# Reading the interface between a minibinder and a 2OG-Fe(II) oxygenase

A tryptophan sits in a loop of our target, with a leucine and two phenylalanines close by. What suits a surface like this? The target is a 2OG-Fe(II) oxygenase from Cyanobacteriota, possibly a single domain, and its partner is an 87-residue minibinder.

Target: MVGSRNDWFPTSVWHFSLENYQQLNPPLLQTIYAEERRDSQGEKWSNILGWHSTDRLHERDSFDNLIQIINQNVLEVATFLQWDLQKFSLKITTCWGIINRKLASNSVHNHPNSILSGVYYLKTPENCGGIFFSDPRPASQMIVPPSIEFNLWTFPKITYKAREGTMLIFPSWLLHGVEMNMSDEDRVCISFNIGIVPINR

Starting binder: MEYEVYLDGKLVLSLIEADEEEFEKLLKELEEKKRKDPGFKLEPSLEIDILDDKAYIVYRATDSNGNIQELMKLGQSLKRFLKKFRR

In silico complex, binder last:
């Protein structure tokens, strides 16, 4: 007898690579460090020993090129998911810089007031750590038999290595954290959230 | 014998490059540690590097004191890894 398998309820993380990131990143990186010098305390959210800017960077002209790229990539995600963009539009609601020096990390969290979240990497030295995502199905962790080898169905956690010029977009409900930076250089990125704006008619 | 611990987050890539005998020996030591210490946990994860086309199966150990050690990292092509599961 030969059985078959159906797999349901996929969870997606979209990844994008920007070919011209060497032109885009330096002025953004300079701006993030200038913001830290202006406001060395920063904001406190999920950051552990890290620095987090105010969350309105998308309203600054110096970010216009990155914002255009975010919007293009978000549109690609929405198109894949076949969202009805005649009934609502998508908007960047928050956008902030993160500087994680040696030993800095971000605790596990999600973004309950948003539909999509993402990160764009400006500086990613070797051993700086990546973003990790947890299996969103808590019942699957109640009884876990030993595995000979893990596969796509048995991993409880997946980590994406941080690479300069790459962007990840993922569902805002997806629990994630950021690994501790074990390098002697900074990991620097820009994070953002996407919200829904109804179109009445 | 106790397992090795890397405190500064250095990856134990030499263990991934070890022969099959060293790998089997490490697994036996971890299973014995697991039996002796009910707080000891061996946690799997998948690490991917999109740009370099790499997928790693990573085994981390957490002892009863909460110390975390990366024990093994088994790498392969990300594209080949994903193709194994298409039907």
């Amino acid at each position: 007898m030969v059985g078959s398998r159906n797999d349901w309820f996929p969870t997606s993380v979209w990844h994008f690579s920007l070919e011209n990131y060497q032109q885009l990143n330096p002025p953004l990186l300079q701006t993030i460090y200038a913001e830290e010098r202006r406001d060395s305390q920063g904001e406190k959210w999920s950051n552990i020993l890290g620095w987090h800017s105010t969350d309105r960077l998308h309203e600054r002209d110096s970010f216009d090129n990155l914002i255009q790229i975010i919007n293009q990539n978000v549109l690609e995600v929405a198109t894949f998911l076949q969202w009805d963009l005649q009934k609502f539009s998508l908007k960047i609601t928050t956008c902030w810089g993160i500087i994680n020096r040696k030993l800095a990390s971000n605790s596990v969290h999600n973004h309950p007031n948003s539909i999509l979240s993402g990160v764009y990497y400006l500086k990613t030295p070797e051993n700086c750590g990546g973003i990790f995502f947890s299996d969103p199905r808590p019942a699957s962790q109640m009884i876990v038999p030993p595995s000979i080898e893990f596969n796509l169905w048995t991993f409880p956690k997946i980590t994406y290595k941080a690479r300069e010029g790459t962007m990840l977009i993922f569902p805002s409900w997806l629990l994630h954290g950021v690994e501790m930076n074990m390098s002697d250089e900074d990991r620097v990125c820009i994070s953002f959230n996407i919200g829904i704006v109804p179109i009445n008619r | 014998m106790e397992y090795e611990v890397y405190l500064d987050g250095k990856l134990v890539l030499s263990l991934i490059e070890a022969d099959e005998e060293e790998f089997e020996k490490l697994l036996k030591e971890l299973e014995e540690k697991k039996r002796k210490d009910p707080g000891f946990k061996l946690e799997p994860s998948l690490e991917i590097d999109i740009l370099d086309d790499k997928a790693y199966i990573v085994y981390r150990a957490t002892d009863s004191n909460g110390n975390i050690q990366e024990l093994m990292k088994l790498g392969q092509s990300l594209k080949r890894f994903l193709k194994k599961f298409r039907r």

Every structure and every change in binding here is computed by a model, not measured. Among the residues we discuss, H15 and those numbered above 100 are the target's, and the rest are the binder's.

## The third strand and second helix

Does D49P, in the third strand of a starting binder that the model cannot place reliably, weaken or strengthen the association? It is predicted to weaken it. The mutant has no reliable placement either, so contacts cannot tell us why, though proline generally suits strands poorly.

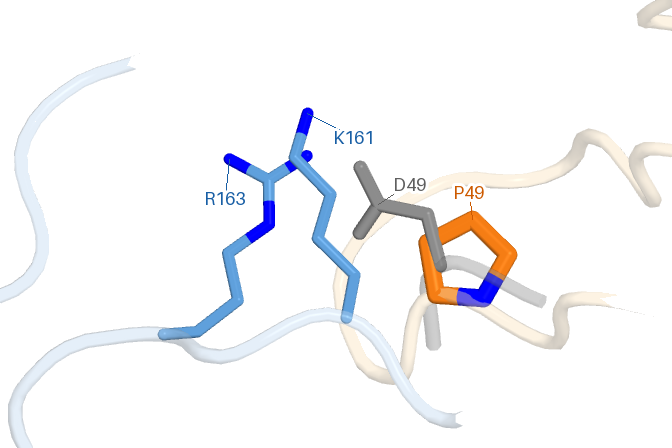
D49P is shown with the old side chain gray, the new one orange, and target K161 and R163 blue. These views use one predicted model apiece and draw its polar contacts as dashes; the text counts only contacts that most of the models share.

How would you characterise F81Y, in the second helix, where we again have no trustworthy starting contacts? Favourable: predicted binding improves, and this mutant becomes the running best. A definite pose emerges, with Y81 against target L152. Perhaps tyrosine suits a partly exposed spot, offering a ring for packing and a hydroxyl for water.

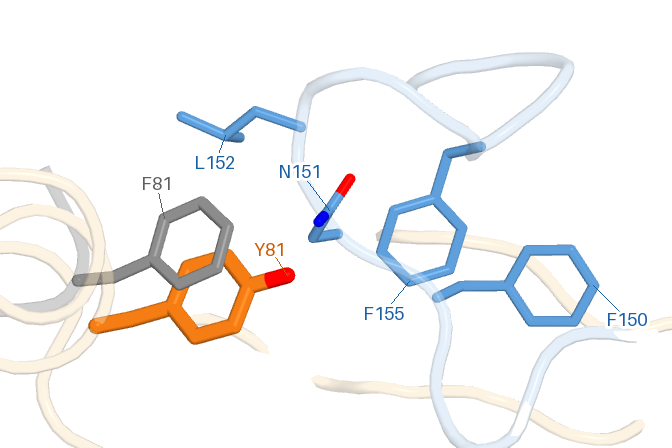
F81Y appears with target F150, N151, L152 and F155.

Would P44M+R60Y bind better or worse, given that P44 rests on target F150 and R60, in the fourth strand, forms a salt bridge with E179? Worse; modelled binding drops. The pose becomes uncertain. Losing either proline's rigidity or the charge pair could be responsible.

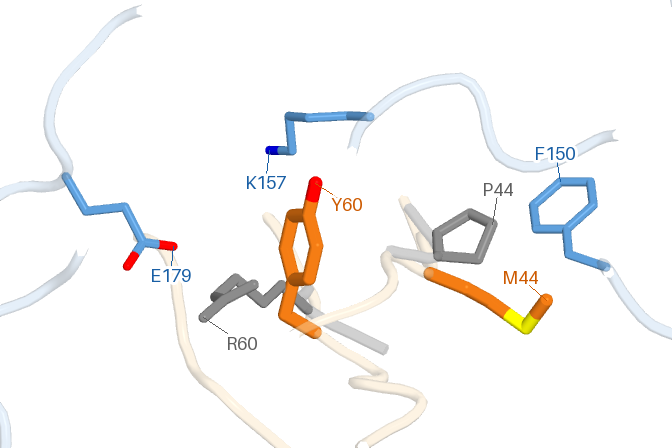
P44M+R60Y appears with target F150, K157 and E179.

Does K84I, replacing a helix lysine that only grazes target E149, weaken or strengthen the association? It weakens it in the prediction, and no dependable pose remains. Lysine may suit that acidic neighbour better than isoleucine does, but so faint a contact explains little.

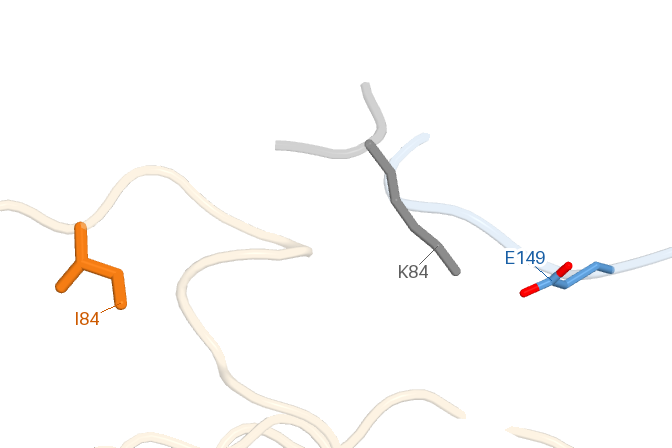
K84I is laid onto the earlier design's pose, beside target E149.

## The first two strands

What is the effect of L13A, which shortens a second-strand leucine with no consistent target contact? Strongly favourable: predicted binding improves greatly, and L13A joins F81Y in the running best. A13 merely brushes target M180 and M182, but binder Y3 now packs against M182 and hydrogen-bonds to its backbone, while the backbone of Y6 bonds to K102. Removing bulk probably lets the first strand settle against the target.

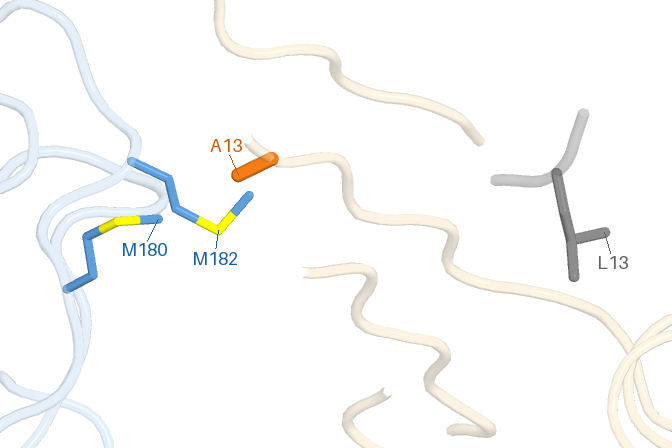
L13A appears with target M180 and M182, the old binder laid onto the new pose.

Suppose you are considering Y3L+I50V. Y3 touches target N127 and M182, and I50, in a loop, touches H15 and Y160. Better or worse than the running best? Far worse, the model predicts. V50 keeps both partners, but L3 loses steady contact, and V5, Y6 and L7 lose interactions too, although L51 gains H15. That suggests the tyrosine anchors the first strand, but this pair cannot isolate it.

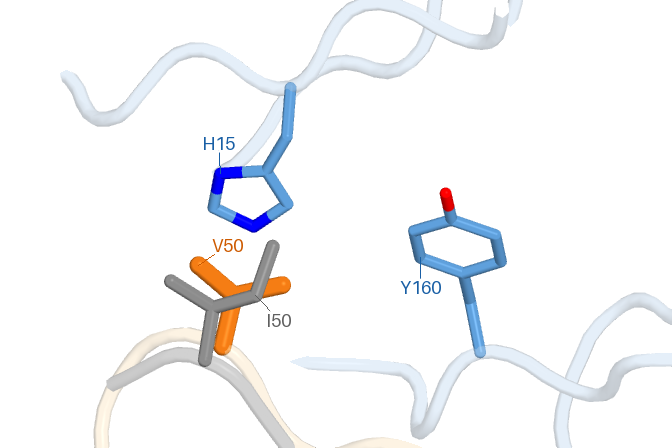
I50V appears with target H15 and Y160.

## The paired strands

Binder L46 nestles against target F155 and I158 while its backbone pairs with K157 and T159. Does L46Y weaken or strengthen the association? It greatly weakens the computed association. Y46 keeps the pairing and F155, and trades I158 for packing and a hydrogen bond with F150. Despite some gains elsewhere, binder I57, L82 and F85 lose F155, L152 and N151 respectively. The larger ring seems to crowd its neighbours off the target's aromatic loop.

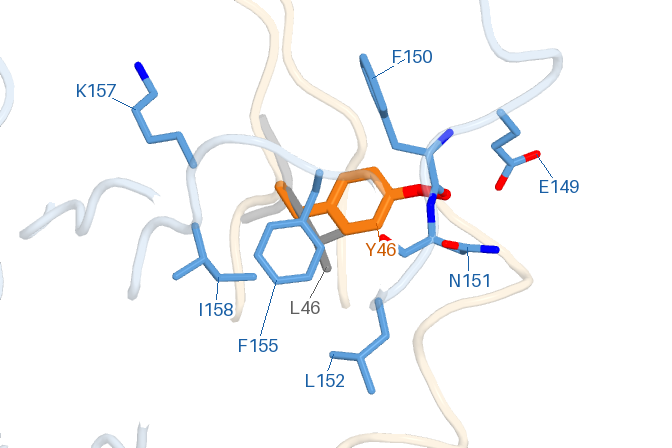
L46Y appears with target E149, F150, N151, L152, F155, K157 and I158.

How would you judge P44W, where proline lies against target F150 and P156? Very unfavourable: predicted binding suffers badly. Tryptophan touches F150 and F155 but gives up P156. Both mutants with a larger residue here fare worse, suggesting that proline's compact, rigid ring fits this corner.

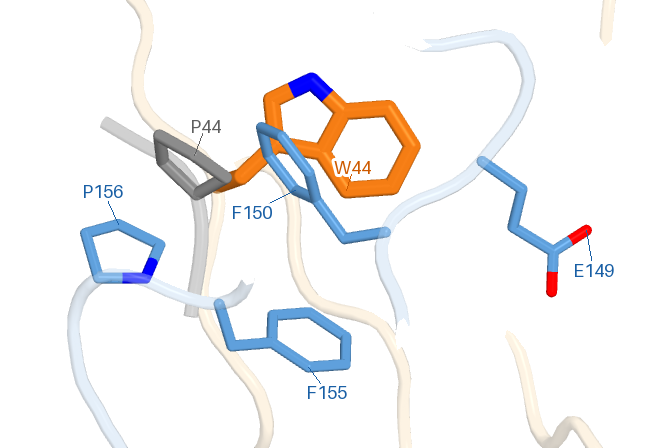
P44W appears with target E149, F150, F155 and P156.

Would E43Y bind better or worse, given that E43 only skims target K157? Much worse; expected binding falls steeply, and the model no longer settles on a pose. Glutamate's attraction to the lysine may matter even with little direct contact.

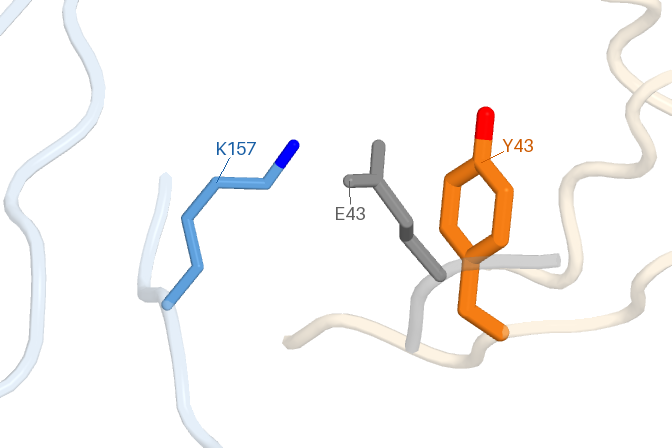
E43Y appears with target K157.

L7 leans on target L103, while E47 touches T159 and lies near E179. Does L7D+E47V weaken or strengthen the association? It strengthens it in the model, and both substitutions enter the running best. D7 and V47 keep the packing partners, binder S45 gains hydrogen bonds to T159 and the K157 backbone, and E70 reaches M182. Valine favours strands and removes a repulsion between two acids, a plausible explanation, though neither substitution is tested alone.

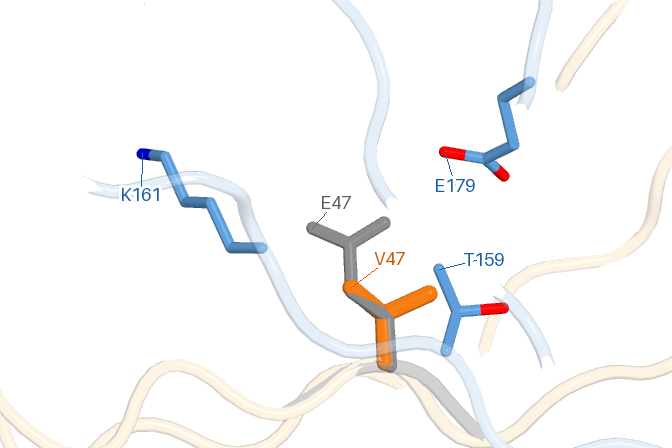
E47V appears with target T159, K161 and E179.

## Where the third strand meets its loop

What does I50T do, at a loop position resting on target H15 and Y160? It is unfavourable: computed binding suffers. Threonine retains both contacts and V47 gains K161, but the salt bridges from binder D49 to K161 and D52 to R163 disappear, as does L51's contact with T166. A fully hydrophobic side chain may hold this loop in position for its neighbours.

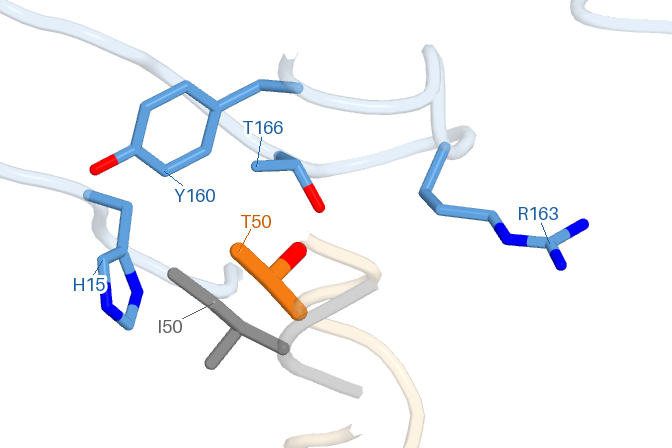
I50T appears with target H15, Y160, R163 and T166.

D49 now forms salt bridges with target K161 and R163, and E70, in the fifth strand, touches M182 near the acidic E179. If you ordered D49P+E70D, should you expect better or worse binding? Far worse, by prediction, with no credible pose. Proline removes both a charge and a backbone hydrogen-bond donor. Its earlier result alone makes it the likelier cause, though E70D may contribute.

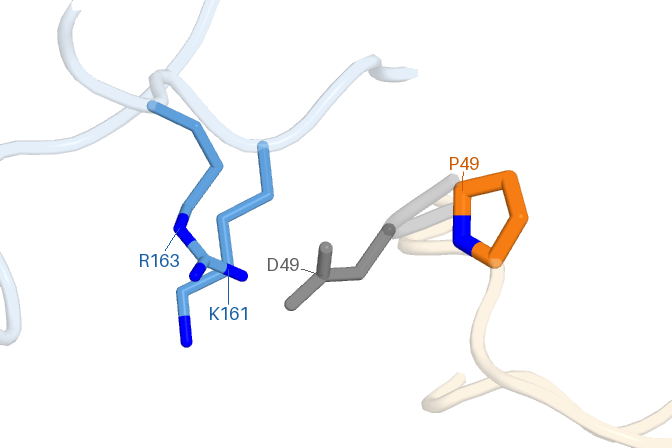
D49P is laid onto the earlier design's pose, beside target K161 and R163.

## Across the binding face

Does V5D+Y81Q weaken or strengthen the association, when V5 meets target M182 and Y81 meets L152? It is predicted to weaken it sharply. The pose shifts. Q81 keeps L152 and hydrogen-bonds to its backbone, but D5 has no lasting contact, the Y3 and Y6 hydrogen bonds vanish, and D7 leaves L103. A charge facing methionine may dislodge the first strand, although the lost ring could also matter.

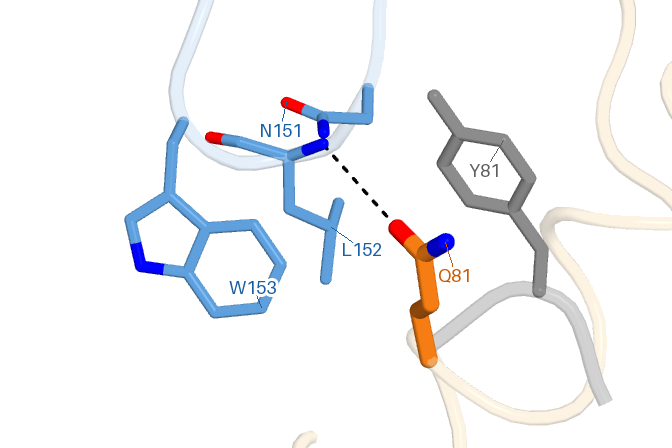
Y81Q appears with target N151, L152 and W153, the old binder laid onto the new pose.

How would you characterise D7I+I50P, with D7 against target L103 and I50 against H15 and Y160? Highly unfavourable: modelled binding suffers greatly. I7 retains L103, while P50 keeps H15 but exchanges Y160 for K161 and R163. The same salt bridges break as with I50T, and E70 leaves M182. A reshaped loop seems likely, with D7I's share unknown.

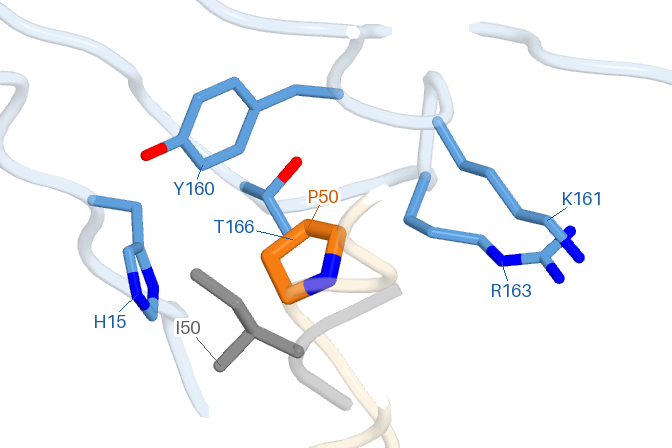
I50P appears with target H15, Y160, K161, R163 and T166.

V5 sits on target M182, and I48 touches Y160 while pairing its backbone with T159 and K161. Would V5K+I48W bind better or worse than the running best? Far worse; predicted binding plunges. Yet K5 adds contacts with K102 and L103, a hydrogen bond to the S183 backbone and a salt bridge with D184, and W48 adds H15. Meanwhile binder Y3 loses N127, Y6 loses K102 and E70 loses M182. The larger side chains may win their contacts at the expense of the surrounding fit.

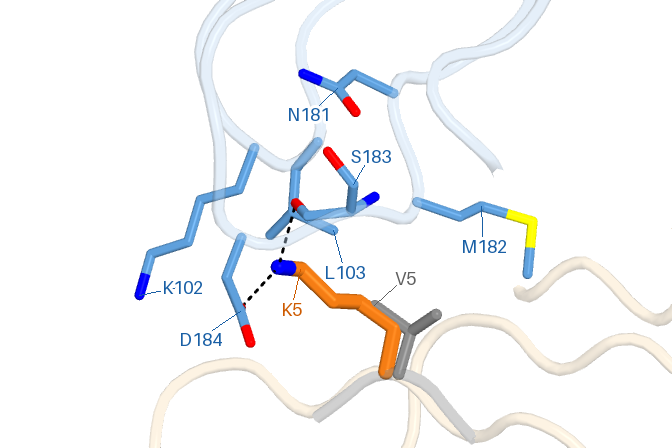
V5K appears with target K102, L103, N181, M182, S183 and D184.

## The whole interface

The best design overall carries L7D+L13A+E47V+F81Y. It has a confidently modelled interface and is predicted to bind far better than the start.

Its sequence: MEYEVYDDGKLVASLIEADEEEFEKLLKELEEKKRKDPGFKLEPSLVIDILDDKAYIVYRATDSNGNIQELMKLGQSLKRYLKKFRR

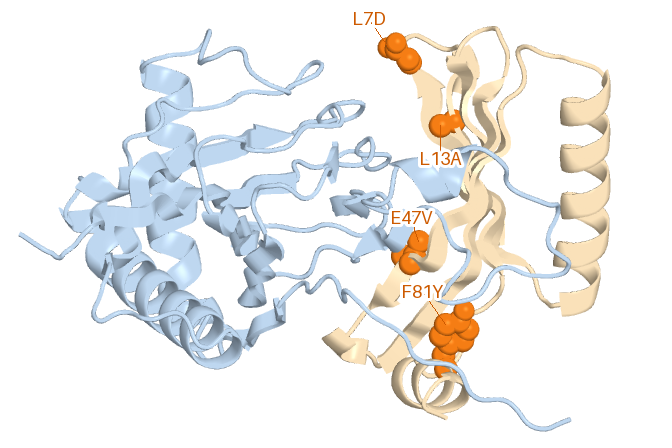
The final complex shows the target pale blue and the binder pale orange, with side chains that differ from the start as orange spheres.

So what does this target want? The predictions favour a binder strand whose backbone, at L46 and I48, pairs with target K157, T159 and K161. Along it they prefer compact P44, uncharged V47 and medium-sized hydrophobic side chains at 46 and 48, followed by I50 in the loop. Acids at 43, 49 and 52 complement the target's K157, K161 and R163.

On one flank, they favour aromatic Y3, nonpolar V5 and small A13 around target M182. On the other, Y81, L82 and F85 gather around L152, with F85 reaching our opening tryptophan, W153.

They discourage extra bulk at 44 or 46, proline at 49, threonine at 50, and trading the charges at 43 or 84 for tyrosine and isoleucine respectively. Less certainly, since the evidence comes from paired substitutions, they also disfavour a charge at 5, an acid at 47, tryptophan at 48 and proline at 50.